The starting design is a 65-residue minibinder against a putative bacterial sensory transduction regulator from Corynebacterium.

Target sequence: MSPKSIEERLTVRGFMLPDVTEILAAEGLESINDGNRITTSFVDHTVFFQTKDDFLALDSVWRGMVPIAKTTRLLTLCNEWNTMHDAPTLQFQELGSDSLELQCRRSLRVVDGVSVNQLGAFVLTSLDAIMACWNYVAGELPYYMNWSLPEIDGVS

Starting design: DEERREYFRRVLEAVREHPGRFSLSNLKFHNRHMLSYYGTEEDKEAFYALAREILGPELFERLFR

Backbone model:
């Protein structure tokens, strides 16, 4: 829900994490707030919003699992994205002993307050950029998504 | 291209197979943004045809209206 006047939308005020929930809801996005983190989920990735120190941190995790043998491929992929784009930052980490998980992140400094307009723009442009990032990943790594979580799937 | 089409086929099949797992509102948001930013008109028409085939007319209408 946005303020009703232009002046109210430009007024800088203290940031609170539930402000993100209101922005997401205004766009028709469902989310879960566990008190420390807001989560909104899509078919092929999840987006997390948290306050970390002076920042509102956005982290997104791609649901695909990439074999550890592909580490060099993922290094190249992340470097290519990060060279071409200011946000989000694309990276990966080990998941278990034999898999890699792709993540991306972006942040906004909120310690001095934000306006509703500034926060709305950040959240929405960040969701767009995250989706562009995962679209790029899907074009490069189309075969590593696990689509059959309830059943044992021998095809990957 | 073909690899991206296969990826989106699998996404659409996951939605069809597990409709209660995924927020329909979030799917509509995601699909709208993907198509508005990343496709030619020919790509969009091909995606819509695939989506209608995979999801069936009722779910397709709800997702893409």
């Amino acid at each position: 829900m946005s303020p009703k006047s232009i002046e109210e939308r430009l007024t800088v005020r203290g940031f609170m994490l539930p402000d993100v929930t209101e922005i997401l809801a205004a766009e028709g996005l469902e989310s879960i707030n566990d008190g420390n983190r807001i989560t909104t989920s899509f078919v092929d990735h999840t987006v997390f919003f948290q306050t970390k120190d002076d920042f509102l941190a956005l982290d997104s995790v791609w649901r695909g699992m990439v074999p550890i043998a592909k580490t060099t491929r993922l290094l190249t992929l992340c470097n290519e994205w990060n060279t071409m784009h200011d946000a989000p930052t694309l990276q990966f980490q080990e998941l278990g002993s034999d898999s890699l998980e792709l993540q991306c992140r972006r942040s906004l400094r909120v310690v001095d307050g934000v306006s509703v307009n500034q926060l709305g723009a950040f959240v929405l442009t960040s969701l767009d950029a995250i989706m562009a990032c995962w679209n790029y990943v899907a074009g490069e790594l189309p075969y590593y998504m696990n689509w059959s979580l309830p059943e044992i799937d021998g095809v990957s | 291209d073909e690899e991206r089409r296969e990826y989106f086929r699998r996404v659409l099949e996951a939605v069809r197979e597990h409709p209660g797992r995924f927020s329909l509102s979030n799917l509509k948001f995601h699909n709208r943004h993907m198509l508005s930013y990343y496709g030619t008109e020919e790509d969009k028409e091909a995606f819509y045809a695939l989506a209608r085939e995979i999801l069936g007319p009722e779910l397709f209408e709800r997702l893409f209206r």

The binder's first helix lies along the target's Val43, Asp44 and Trp147. A loop leads into its second helix, which meets the target's Leu29, Phe42 and Met131. All structures and outcomes here are computed, and none has been tested in the laboratory. Every edit changes the binder, and each variant is compared with the parent sequence, the best design up to that point.

## Tyr38Glu

The binder's Tyr38, in a loop, just brushes the target's Asn135. Does Tyr38Glu reduce affinity?

Prediction: No, affinity seems steady. Glutamate finds no lasting partner, while the binder's Phe22 picks up the target's Ile152. The tyrosine appears dispensable, and the parent sequence stays.

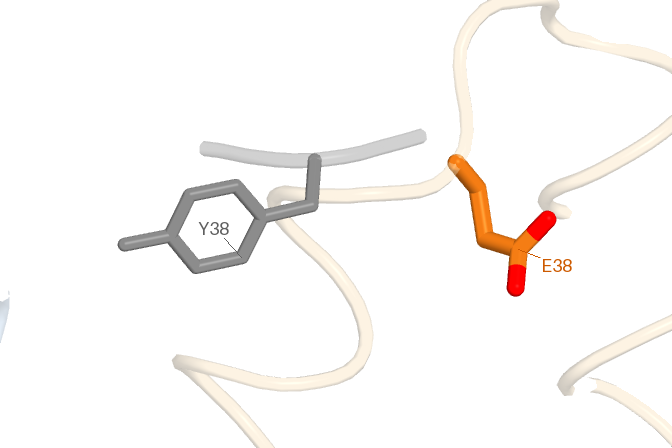
Tyr38Glu, with the old side chain gray and the new one orange; target residues, blue in the close-ups, are too distant to appear here. The close-ups each come from a single predicted structure, whose polar contacts are dashed; the description keeps to bonds found in a majority of the models.

## Tyr7Lys

In the binder's first helix, Tyr7 hydrogen-bonds to the target's Asp44 and Trp62 and nestles against Ala138, Pro142, Met145 and Trp147. Does Tyr7Lys make the binder bind better?

Prediction: No, it binds far worse, with no reliable placement on the target. Lysine could in principle pair with Asp44, but probably cannot replace a broad ring in this largely nonpolar pocket.

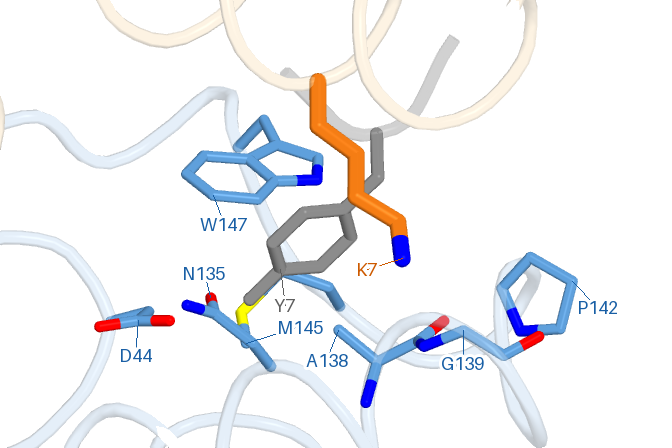
Tyr7Lys beside the target's Asp44, Pro142, Met145 and Trp147.

## Arg4Leu + Tyr7Glu

The binder's Arg4 grazes the target's Asn135 and Gly139, one helical turn from Tyr7 in its pocket. Is Arg4Leu + Tyr7Glu a gain, a loss or neutral for binding?

Prediction: A large loss, leaving the binder's position uncertain. Glutamate would put a negative charge near the target's Asp44, a plausible cause, though this variant cannot separate the edits.

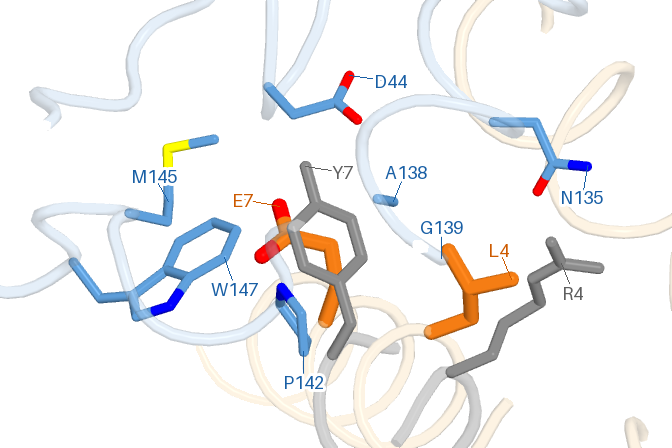
Arg4Leu + Tyr7Glu, overlaid on the parent's pose near the target's Asp44, Asn135 and Trp147.

## Phe22Leu + Phe29Gln

The binder's loop residue Phe22 rests on the target's Val43, and its second-helix Phe29 lies against Leu29, Leu127 and Met131. Does Phe22Leu + Phe29Gln impair binding?

Prediction: Yes, binding is impaired. Leu22 keeps the target's Val43 and adds Leu149 and Ile152. Gln29 hydrogen-bonds to the target's Glu27 backbone and keeps Leu29, but gives up Leu127 and Met131. Uncovering that hydrophobic patch may be the cost, although either edit could contribute.

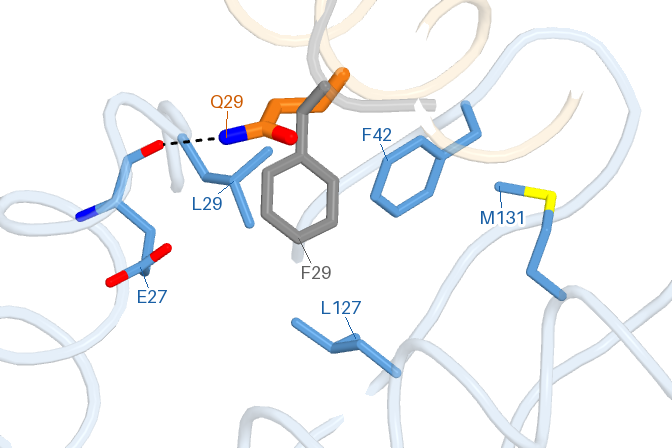
Phe29Gln, from the paired edit, with the target's Glu27, Leu29, Leu127 and Met131.

## Asn26Phe

In the binder's second helix, Asn26 hydrogen-bonds to the target's Thr40 and the backbone of Glu30 and Ser41, while touching Leu29 and Phe42. Does the Asn26Phe variant hold on as well as before?

Prediction: No, it holds on far less well and has no dependable binding position. Phenylalanine's side chain cannot make those hydrogen bonds and is probably too bulky.

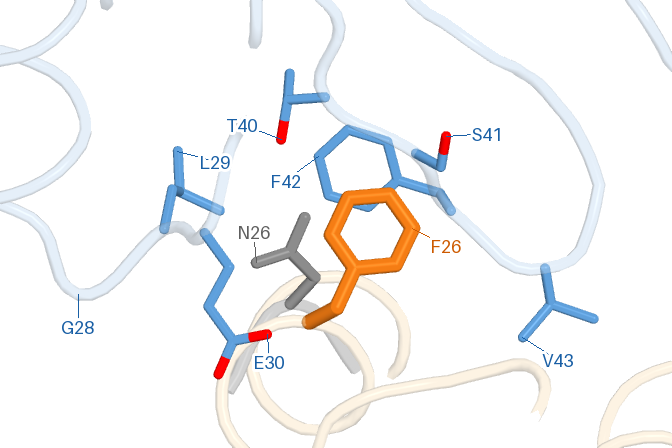
Asn26Phe, overlaid on the parent's pose by the target's Glu30, Thr40 and Ser41.

## Arg4Ala

The binder's Arg4 only skims the target's Asn135 and Gly139. Does Arg4Ala lower affinity?

Prediction: No, affinity seems unchanged, and the parent sequence stays. Alanine makes no persistent contact. Arginine appears dispensable here, which points suspicion at Tyr7Glu in the earlier pair.

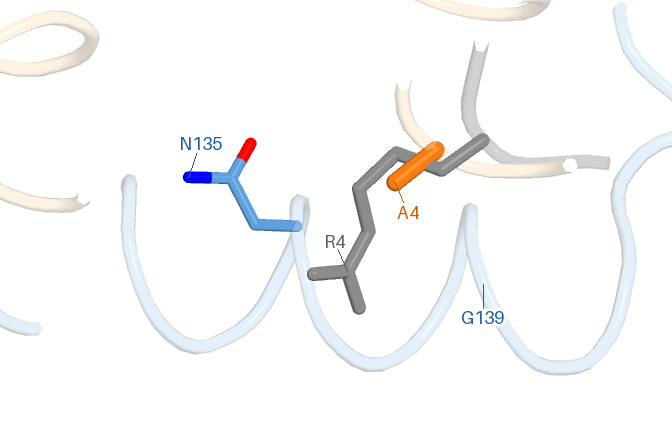
Arg4Ala near the target's Asn135 and Gly139.

## Val11Met

Val11, in the binder's first helix, touches the target's Val43 and Trp147. Does Val11Met improve binding?

Prediction: Yes, binding goes up. Methionine keeps those neighbors and also reaches the target's Asp44. Its longer, flexible side chain probably fills the space better, and methionine generally suits a helix more than valine does. This variant becomes the parent sequence.

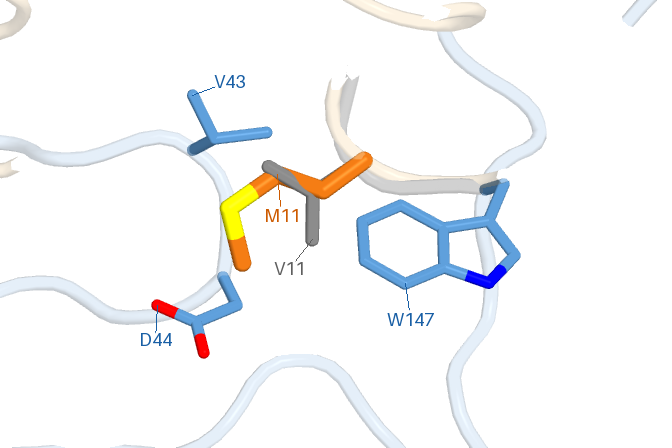
Val11Met among the target's Val43, Asp44 and Trp147.

## Arg65Gly

Arg65, the binder's last residue, has no lasting contact with the target. Is Arg65Gly a gain, a loss or neutral?

Prediction: Neutral. Glycine also stays clear of the target, so this end seems to contribute little. The edit is not kept.

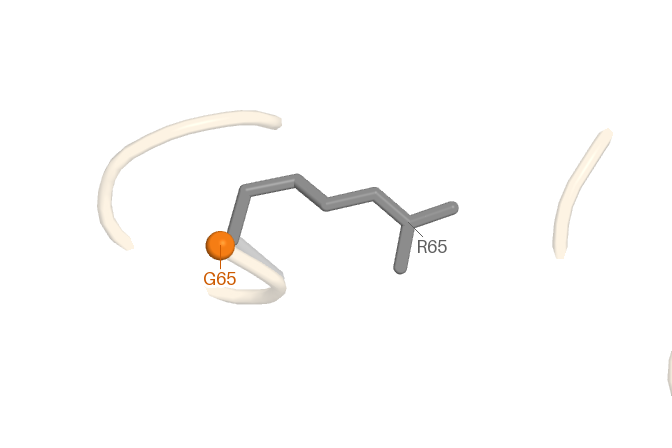
Arg65Gly, with no target residue near enough to draw.

## His33Arg

His33, in the binder's second helix, hydrogen-bonds to the target's Asp128 and leans on Met131. Does His33Arg harm binding?

Prediction: No, binding is left intact. Arginine forms a salt bridge with Asp128 and still touches Met131. Trading one polar partner for another seems to bring no net benefit, so the parent sequence keeps histidine.

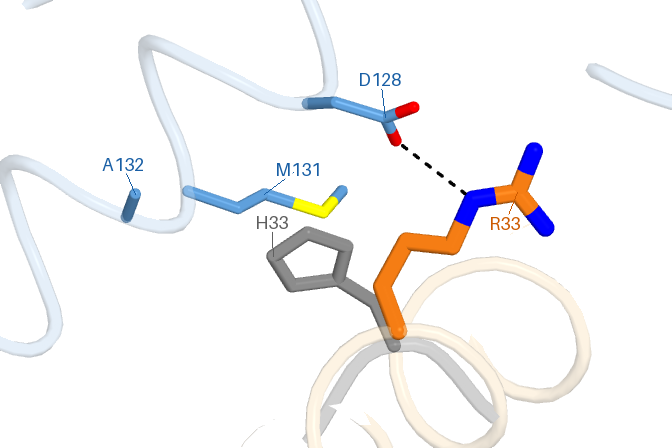
His33Arg beside the target's Asp128 and Met131.

## Tyr7Leu

The binder's Tyr7 links the target's Asp44 and Trp62 through hydrogen bonds while filling the pocket by Trp147. Does the Tyr7Leu variant keep its grip?

Prediction: No, its hold is much weaker. Leucine touches only the target's Ala138 and Trp147, the hydrogen bonds vanish, and the binder's Glu3 leaves the target's Pro142. Together with the charged replacements, this suggests the pocket needs tyrosine's reach, ring and hydroxyl, beyond simple hydrophobicity.

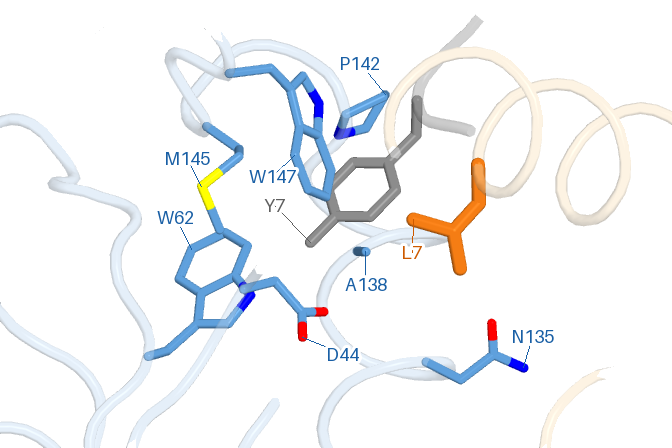
Tyr7Leu with the target's Asp44, Trp62, Ala138 and Trp147.

## Tyr37Ala

Late in the binder's second helix, Tyr37 hydrogen-bonds to the backbone of the target's Ala132 and rests against Asn135. Does Tyr37Ala reduce affinity?

Prediction: No, affinity seems to hold, though alanine only grazes Asn135. A hydrogen bond at the interface's edge may be worth little, since water can replace it. The parent sequence stays.

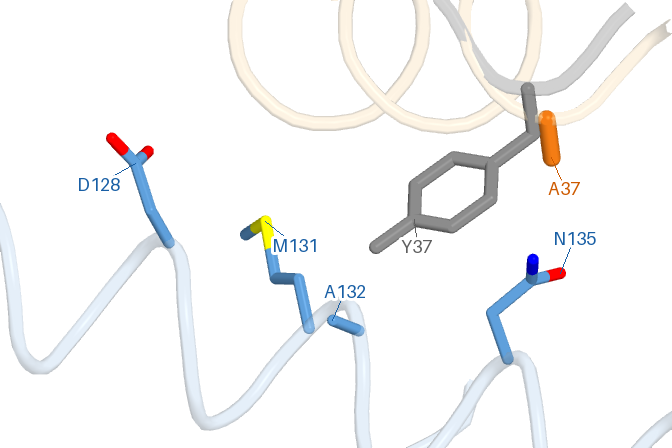
Tyr37Ala near the target's Ala132 and Asn135.

## Phe8Asn

Phe8, in the binder's first helix, makes only glancing contact with the target's Asn135. Does Phe8Asn help binding?

Prediction: Yes, binding improves. Asparagine has no steady target partner, and the binder's Met11 loses touch with the target's Asp44, so the contacts do not explain the gain. Asn8 joins Met11 in the parent sequence.

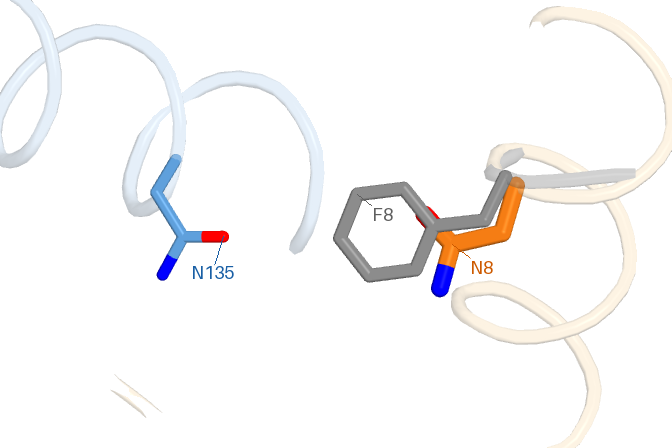
Phe8Asn near the target's Asn135.

## Arg21Phe

In the current parent sequence, the binder's loop residue Arg21 lies against the target's Ile152. Does Arg21Phe count as a gain, a loss or neutral?

Prediction: A loss. Phenylalanine meets the target's Pro150 and Glu151 instead. A flexible, positive side chain may suit this acidic stretch of loop better than a nonpolar ring.

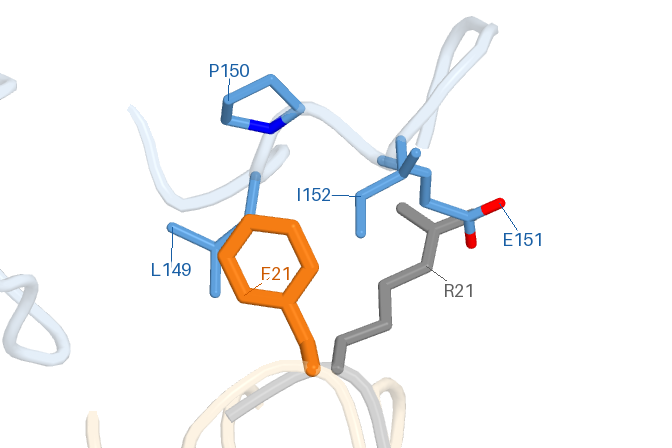
Arg21Phe along the target's Leu149, Pro150, Glu151 and Ile152.

## Ser23Val

Just before the binder's second helix, Ser23 hydrogen-bonds to the target's Glu30. Does Ser23Val impair binding?

Prediction: Yes, severely. Valine still touches Glu30 but cannot make the bond, and the binder's Tyr7 loses its hydrogen bond to the target's Trp62. Serine often caps the start of a helix, so replacing it may also unsettle the binder's shape.

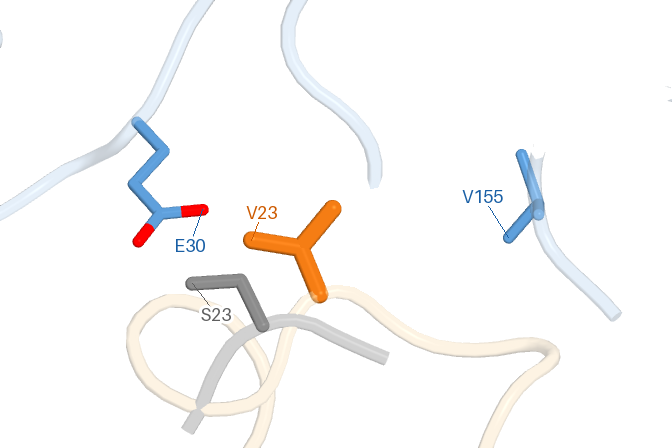
Ser23Val with the target's Glu30 and Val155.

## Asn26Arg

The binder's Asn26 is hydrogen-bonded to the target's Thr40 and the backbone of Glu30 and Ser41. Does the Asn26Arg variant hold on as firmly?

Prediction: No, far less firmly, and no trustworthy complex emerges. Arginine can donate hydrogen bonds, yet fares as poorly as phenylalanine, suggesting that this site needs asparagine's compact size and geometry.

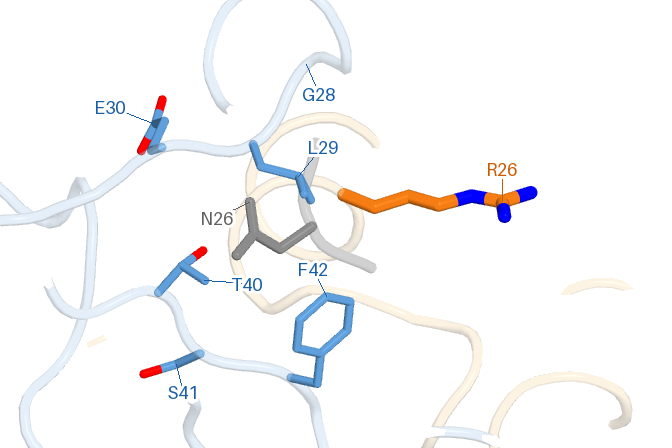
Asn26Arg near the target's Glu30, Thr40, Ser41 and Phe42.

## His30Phe

His30, in the binder's second helix, sits against the target's Phe42 and Met131. Does His30Phe weaken affinity?

Prediction: Yes, affinity seems to fall sharply, and the binder has no well-defined placement. Despite those hydrophobic neighbors, a larger, wholly nonpolar ring may fit poorly beside the target's Asp44 and nearby backbone.

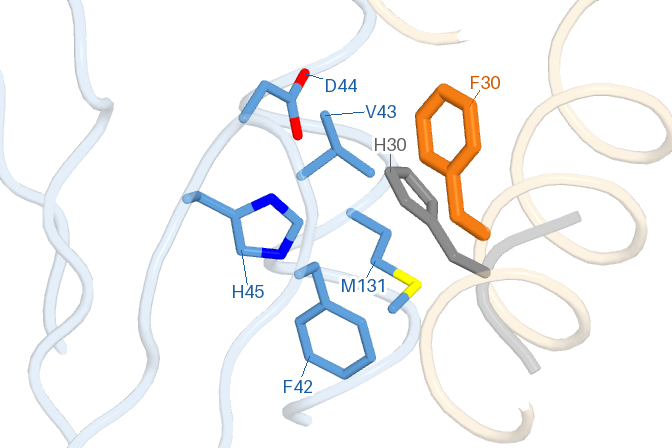
His30Phe, overlaid on the parent's pose by the target's Phe42, Asp44 and Met131.

## Glu3Ala + His30Gln

Early in the binder's first helix, Glu3 touches the target's Pro142 and Tyr143, while the binder's His30 meets Phe42 and Met131. Does Glu3Ala + His30Gln make binding better?

Prediction: Yes, binding goes up. Ala3 retains only the target's Pro142. Gln30 keeps histidine's neighbors and adds hydrogen bonds to the target's Asp44 and Val43 backbone. Those bonds are a plausible reason, but neither edit is tested alone. Both enter the parent sequence.

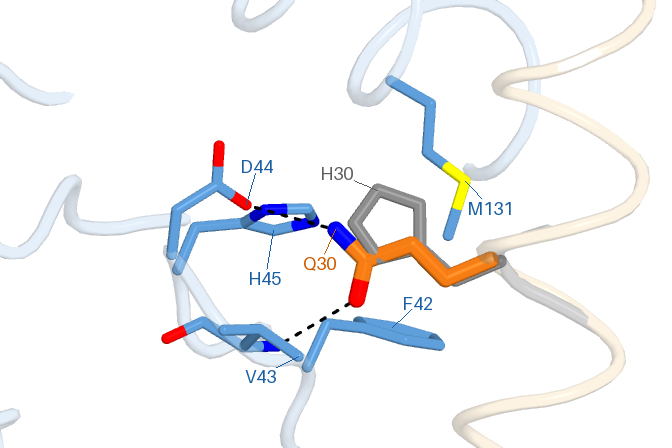
His30Gln, from the paired edit, with the target's Phe42, Val43, Asp44 and Met131.

## Leu27Thr

Leu27, in the binder's second helix, now only brushes the target's Val43. Is Leu27Thr a gain, a loss or neutral?

Prediction: A large loss, with no convincing bound arrangement. So faint a contact does not explain it. Leucine may support the binder's own fold, which polar, branched threonine could disturb.

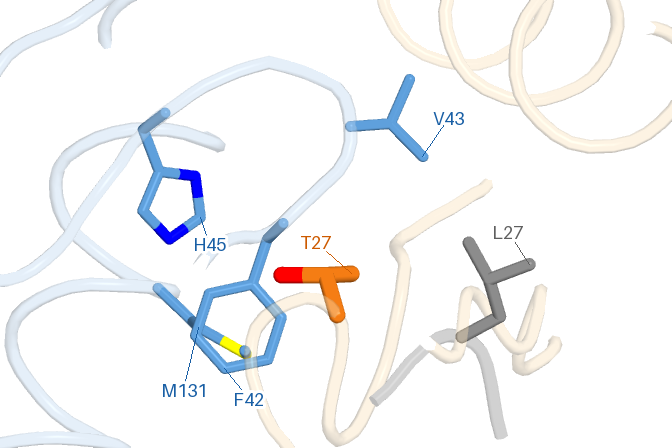
Leu27Thr, overlaid on the parent's pose near the target's Phe42 and Val43.

## What does this target want from a binder?

The best design carries Glu3Ala + Phe8Asn + Val11Met + His30Gln. It is predicted to bind far better than the start, with a confidently modelled interface.

Final design: DEARREYNRRMLEAVREHPGRFSLSNLKFQNRHMLSYYGTEEDKEAFYALAREILGPELFERLFR

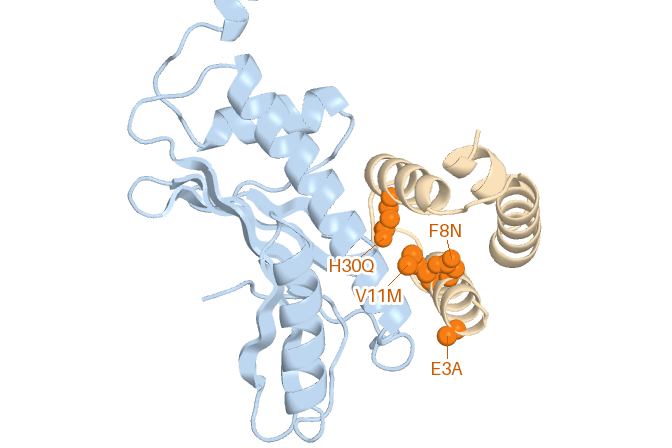
The final complex, with the target pale blue, the binder pale orange and the changed side chains as orange spheres.

The predictions favor keeping two binder anchors: Tyr7, with its ring in the pocket by the target's Trp147 and its hydrogen bonds to Asp44 and Trp62, and compact Asn26, bonded to the target's Thr40 and neighboring backbone. They also favor a small polar Ser23 beside the target's Glu30, a nonpolar Leu27, and Arg21, which in the final model forms a salt bridge with the target's Glu151.

Around these, they favor a longer hydrophobic Met11 against the target's Val43 and Trp147, and Asn8 for reasons that remain unclear. On evidence from paired edits only, they favor polar Gln30 reaching the target's Asp44, alongside Ala3, and retaining aromatic Phe22 and Phe29. Binder position 33 accepts histidine or arginine opposite the target's Asp128, and positions 4, 37, 38 and 65 each tolerate a substitution without predicted benefit.

The changes to avoid, by these predictions, are charged or aliphatic residues at binder position 7, bulky ones at 26, phenylalanine at 21 or 30, valine at 23 and threonine at 27.